Antibody variants against an MJ0042 family finger-like domain

This site asks an antibody to satisfy exposed backbone and polar side chains while accommodating the methionine, leucine and cysteines among them. It lies mainly on the strands and loops of an MJ0042 family finger-like domain-containing protein from Nitrobacteraceae. All structures and binding outcomes here are computed, not measured.

Target sequence: MTDRIKIICSHCRKSFSERAQRMKPGYQTQCTHCMRLITFDSSSEDPNIRRPLRDARDIRFKAEEALVLARMAAQAPKRDPVF

Starting antibody Fv: VH: QVQLVQSGAEVKKPGASVKVSCKASGYTFTDYPIHWVRQAPGQGLEWMGYIYPEDGDTKYAQNFQDRVTMTRDTSISTAYMELSRLRSDDTAVYYCARMEKLEGLFTGLDYWGQGTTVTVSS VL: DIVMSQSPSSLSASVGDRVTITCKSSQSLLNTYNGKNLLAWYQQKPGKSPKLLIYWADTLESGVPDRFSGSGSGTDFTLTISSLQPEDFATYYCQQTNNTVTFGQGTKLEIK

Numbering is sequential along each chain and follows no antibody scheme. Antibody residues are labelled heavy or light, and all others belong to the target. At the start, CDR-H3 lies against Thr29 and Gln30, CDR-H2 covers Lys14 and the stretch from Thr32 to Met35, and the light chain reaches Gln28, Gln30, Met35 and Thr39. Each variant is built on the best design so far and compared with it.

Variant 1. Heavy Glu103Asn/light Thr100Tyr is assessed here, and its predicted binding is on par with that of the starting design. Heavy 103 only grazes Tyr27 and Gln28 with either side chain, though asparagine also brushes Arg22. Light Tyr100 rests against Cys34, which threonine scarcely reaches, but the added contact brings no evident benefit. Neither mutation is kept.

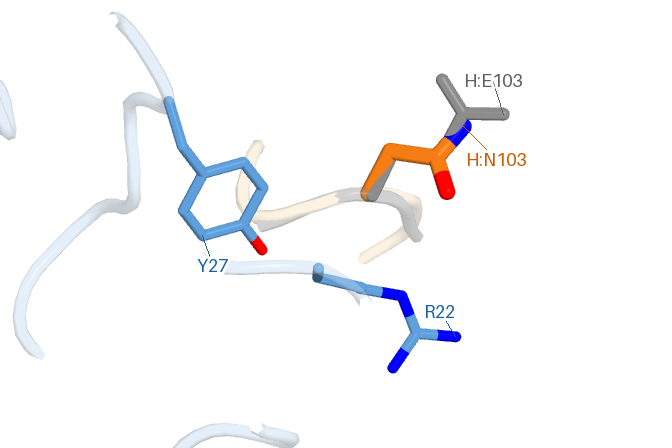
Heavy Glu103Asn beside target Arg22 and Tyr27, with the old side chain gray, the new one orange and target residues blue. In every panel, a dashed line is a polar contact in that particular model; the text follows the consensus of the predictions, so the two can differ.

Variant 2. On a quick pass, heavy Asp57Ser/light Asn31Lys seems binding-neutral in the prediction. Heavy Ser57 keeps the hydrogen bond to His33 but gives up the salt bridge to Lys14 and the packing against both. Light Lys31 loses the hydrogen bond to Gln28 and merely skims Leu37. These polar contacts may be worth little because water competes for them. The starting design stays.

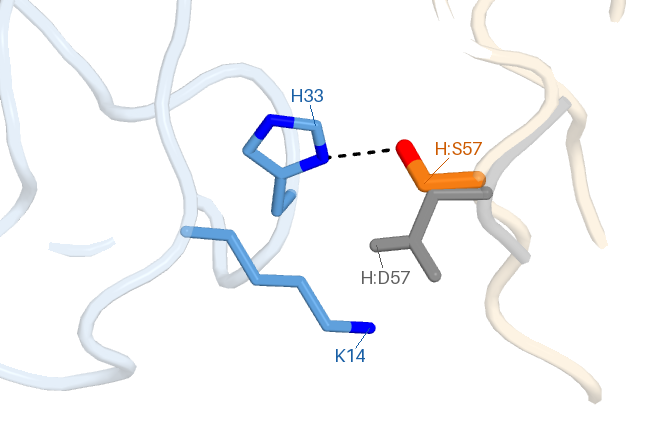
Heavy Asp57Ser with target Lys14 and His33.

Variant 3. The predicted outcome of heavy Asp55Glu/heavy Leu105Val is a loss of binding. Both original residues are marginal contacts, heavy Asp55 near Ser15 and His33, and heavy Leu105 near Gln30 and Leu37. The variant cannot be placed reliably on the target, so contacts neither explain the loss nor assign it to one mutation. Both are dropped.

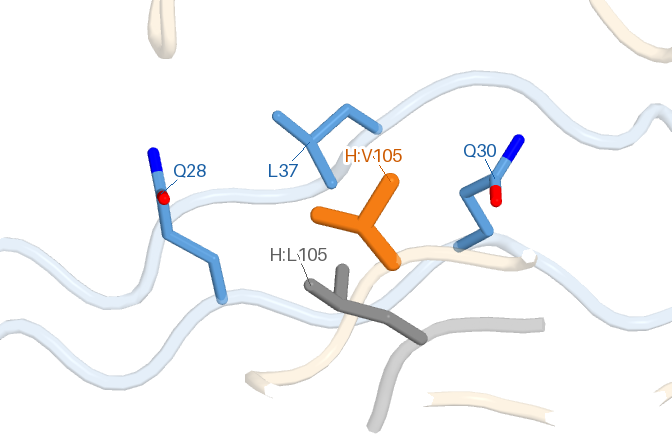
Heavy Leu105Val with target Gln28, Gln30 and Leu37.

Variant 4. Heavy Gly104Arg/heavy Phe106Leu is assessed next, and its modelled binding is weaker than that of the best design so far. The backbone of heavy Gly104 hydrogen-bonds to Thr29 and Gln30. Heavy Phe106 adds a backbone bond to Gln30 and lies against Gln30, Cys31 and Met35. No dependable binding geometry emerges for the variant. Arginine may crowd this close approach, or leucine may fill the ring's space poorly. The pair is not kept.

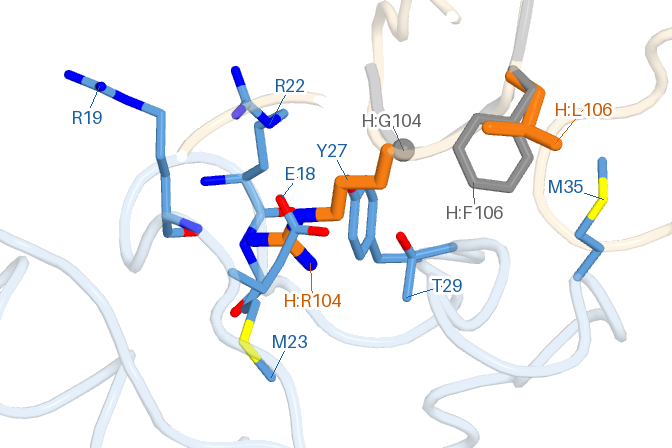
Heavy Gly104Arg/heavy Phe106Leu laid onto the earlier design's pose, near target Glu18, Arg22, Thr29 and Met35.

Variant 5. On a quick pass, heavy Asp57Tyr/light Asn98Leu seems to help predicted binding. Heavy Tyr57 stays against Lys14 and His33 without aspartate's salt bridge or hydrogen bond, and heavy Asp55 takes up a bond to His33. Light Leu98 meets Leu37, replacing glancing contacts with a hydrophobic one. Heavy Tyr50 loses its hold on Thr32. Greater nonpolar burial plausibly outweighs the losses, though the two contributions cannot be separated. Both mutations are carried forward.

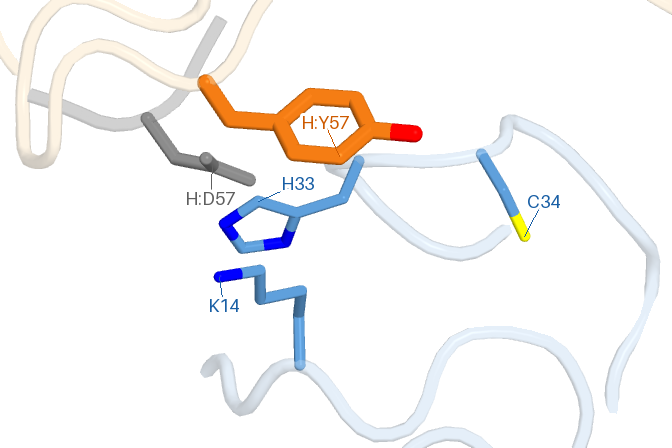
Heavy Asp57Tyr with target Lys14, His33 and Cys34.

Variant 6. The computed outcome of heavy Tyr50Val/light Leu38Val is a loss of binding. Heavy Tyr50 hydrogen-bonds to the His33 backbone and covers His33 and Met35, whereas valine retains only Met35. Light 38 stays at the fringe of Gln30 either way, so the missing tyrosine is the likelier cause, although it is not tested alone. Both mutations are set aside.

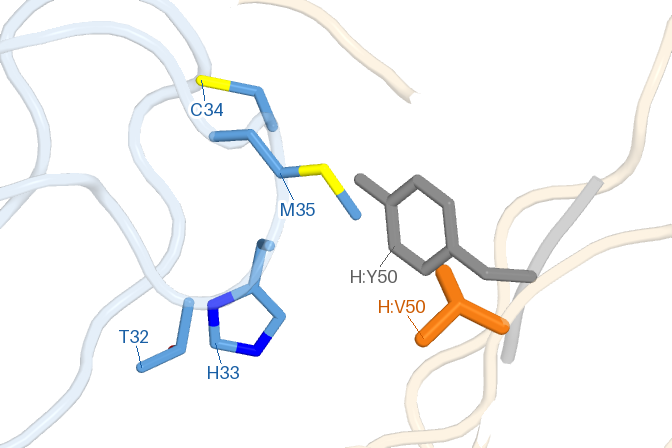
Heavy Tyr50Val with target Thr32, His33, Cys34 and Met35.

Variant 7. Light Asn31Leu/light Thr100Ile is assessed here, and its predicted binding is far stronger than that of the best design so far. Light Leu31 gives up a hydrogen bond to Gln28 but still leans on it and now reaches Leu37. Light 100 only brushes Met35 before and after. Elsewhere, heavy Tyr57 meets Cys34, heavy Leu105 meets Thr29 and the heavy Glu103 backbone bonds to Tyr27, while heavy Lys101 loses its bond to Thr29. The gain may reflect both better cover of Leu37 and this wider resettling. The pair is carried forward.

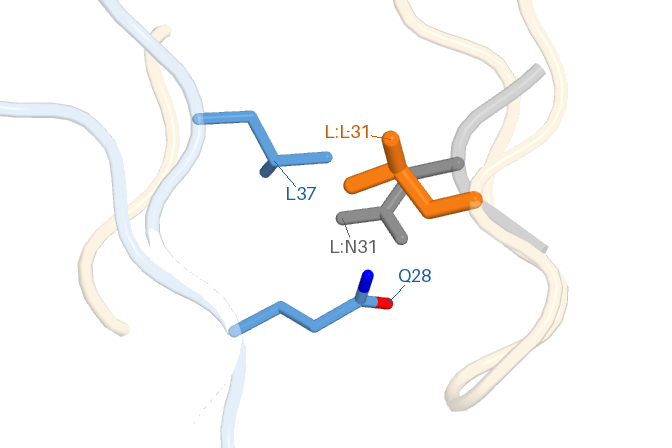
Light Asn31Leu with target Gln28 and Leu37.

Variant 8. On a quick pass, heavy Pro33Gln seems to help modelled binding. Proline hardly reaches Thr32, while glutamine hydrogen-bonds to that residue's backbone and sits against Met35. The gain belongs to this single mutation, but it could come from the bond, the packing or the removal of proline's constraint. It is carried forward.

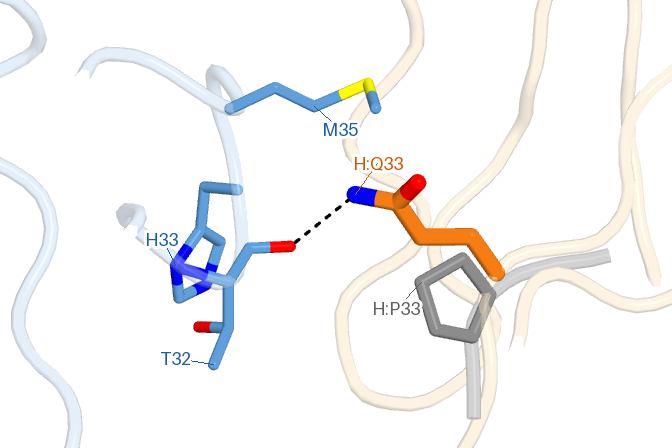
Heavy Pro33Gln with target Thr32, His33 and Met35.

Variant 9. The predicted outcome of heavy Gly104Leu is a loss of binding. Leucine preserves the backbone bonds to Thr29 and Gln30 and adds packing against Glu18, Arg22, Met23, Tyr27 and Thr29. Meanwhile, light Tyr33 loses Thr39 and Asp41, and light Leu98 loses Leu37. Bulk here may shift the antibody and shield charged target groups from water, at a cost the extra packing does not repay. Glycine stays.

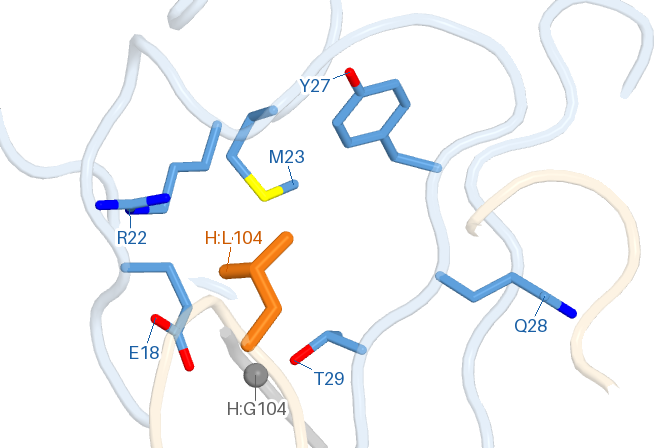
Heavy Gly104Leu with target Glu18, Arg22, Met23, Tyr27 and Thr29.

Variant 10. Light Leu98Gln is assessed next, and its computed binding is on par with that of the best design so far. Glutamine leaves Leu37 and only grazes Gln30. New contacts may compensate, since heavy Lys59 touches Cys34 and bonds to its backbone, and light Leu38 settles against Gln30. Light Leu98 is retained, though it appears replaceable.

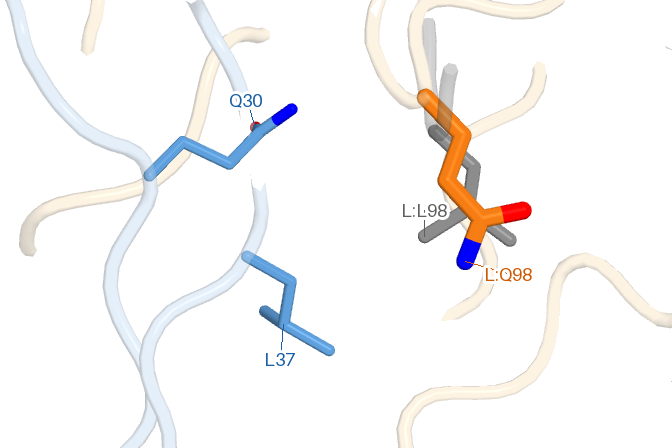
Light Leu98Gln with target Gln30 and Leu37.

Variant 11. On a quick pass, heavy Phe106Tyr seems binding-neutral in the prediction. Tyrosine keeps the backbone bond to Gln30 and the packing against Gln30 and Met35, and adds a hydrogen bond to the Cys31 backbone. That bond may only repay the cost of taking the hydroxyl out of water. Phenylalanine stays.

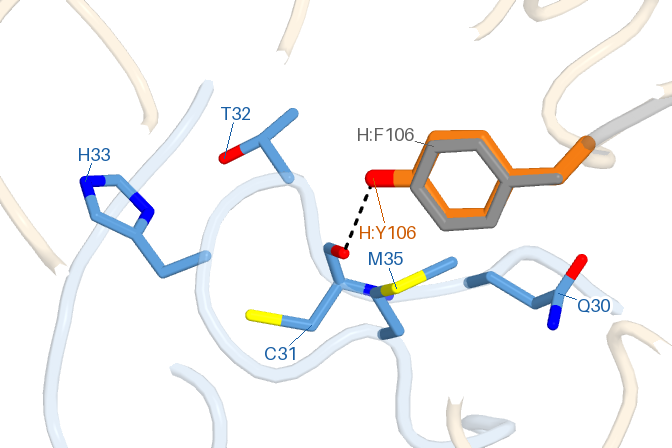
Heavy Phe106Tyr with target Gln30, Cys31 and Met35.

Variant 12. The modelled outcome of light Leu98Phe is no real change in binding. The ring meets Leu37 as leucine does, so its extra size finds no new partner. Light Tyr33 trades its contacts with Thr39 and Asp41 for one with Tyr27, at no apparent net cost. The mutation is not kept.

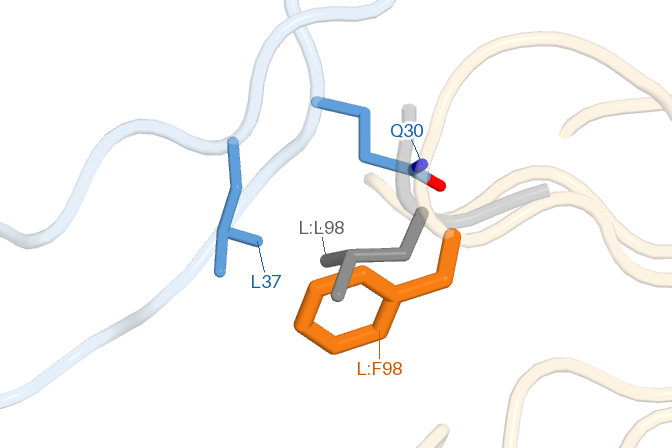
Light Leu98Phe with target Gln30 and Leu37.

Variant 13. Heavy Tyr52Gln/heavy Gly104Tyr is assessed here, and its predicted binding is far weaker than that of the best design so far. Heavy Gln52 exchanges ring packing against Thr32 and His33 for a bond to the Thr32 backbone. Heavy Tyr104 keeps its backbone bonds but presses on Glu18 and Arg22. Heavy Lys59 comes near the like-charged Arg36, and light Tyr33 loses Thr39 and Asp41. Lost aromatic cover and added bulk probably both contribute, despite new packing elsewhere against Cys12 and Met35. Both mutations are dropped.

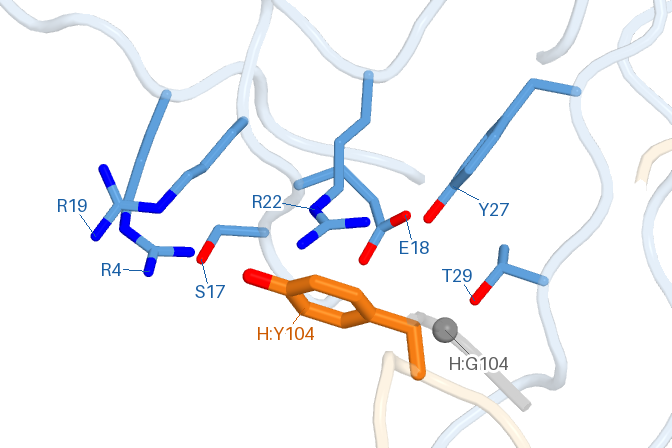
Heavy Gly104Tyr with target Glu18, Arg22, Tyr27 and Thr29.

Variant 14. On a quick pass, heavy Lys101Tyr/light Leu31Asn seems neutral for computed binding. Heavy Tyr101 keeps lysine's bond to the Gln30 backbone and its contact with Thr32, adding a bond to Thr29 and packing against Gln30. Light Asn31 holds Gln28 but loses Leu37. Heavy Gln33 and heavy Phe106 gain contacts as light Tyr33 sheds some. Either the mutations offset each other or light Leu31 matters less than variant 7 suggests. Neither is kept.

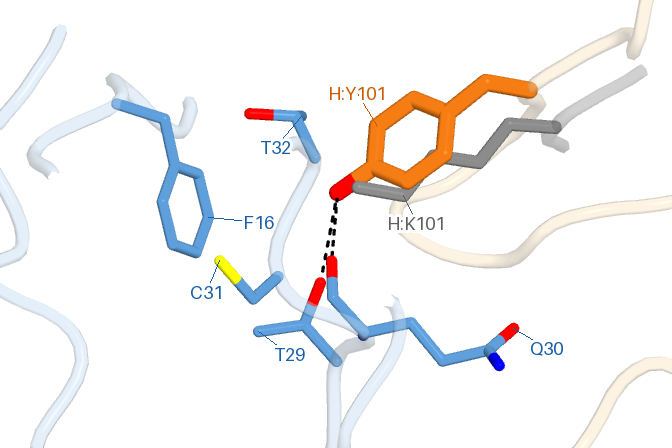
Heavy Lys101Tyr with target Thr29, Gln30 and Thr32.

Variant 15. The predicted outcome of heavy Gln33Leu/heavy Lys101Tyr is no real change in binding. Heavy Leu33 keeps Met35 but cannot bond to the Thr32 backbone. Heavy Tyr101 again adds a bond to Thr29, and heavy Tyr50 gains one to the Cys34 backbone. The glutamine's hydrogen bond therefore seems either dispensable or compensated. Neither mutation is kept.

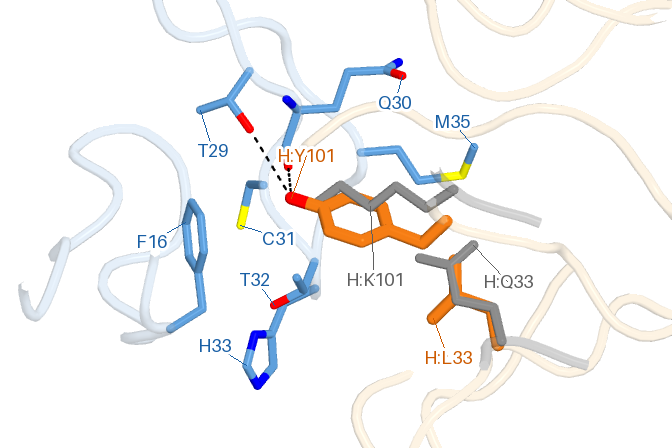
Heavy Gln33Leu/heavy Lys101Tyr with target Thr29, Gln30, Thr32 and Met35.

The best design overall is variant 8, which is predicted to bind far more strongly than the start. It carries heavy Pro33Gln/heavy Asp57Tyr/light Asn31Leu/light Asn98Leu/light Thr100Ile, and its interface is modelled with confidence.

Final sequence: VH: QVQLVQSGAEVKKPGASVKVSCKASGYTFTDYQIHWVRQAPGQGLEWMGYIYPEDGYTKYAQNFQDRVTMTRDTSISTAYMELSRLRSDDTAVYYCARMEKLEGLFTGLDYWGQGTTVTVSS VL: DIVMSQSPSSLSASVGDRVTITCKSSQSLLLTYNGKNLLAWYQQKPGKSPKLLIYWADTLESGVPDRFSGSGSGTDFTLTISSLQPEDFATYYCQQTLNIVTFGQGTKLEIK

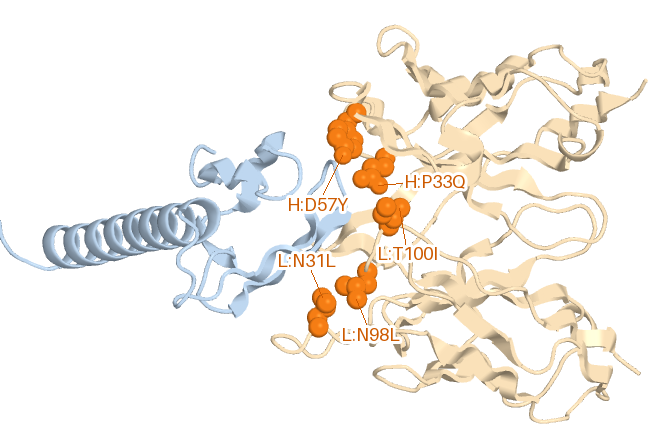
The whole final complex, with the target pale blue, the antibody pale orange and the side chains that differ from the start as orange spheres.

The predictions favor a CDR-H3 that hydrogen-bonds through its backbone to Thr29 and Gln30, with glycine at heavy 104 and phenylalanine or tyrosine at heavy 106. Around Thr32 to Met35, they favor tyrosines at heavy 50, 52 and 57, and a side chain at heavy 33 that reaches Met35, such as glutamine. On the light chain, they favor Leu31 over the target's Gln28 and Leu37, together with light Ile100. Support for those three tyrosines and the light-chain pair comes only from combined mutations. Light 98 accepts leucine, glutamine or phenylalanine.

The predictions disfavor bulk at heavy 104 most consistently. Variants that remove the ring at heavy 50, 52 or 106 also fare poorly, each alongside another mutation, as does heavy Asp55Glu/heavy Leu105Val. An added hydrogen bond or a larger contact patch does not by itself improve predicted binding at this site.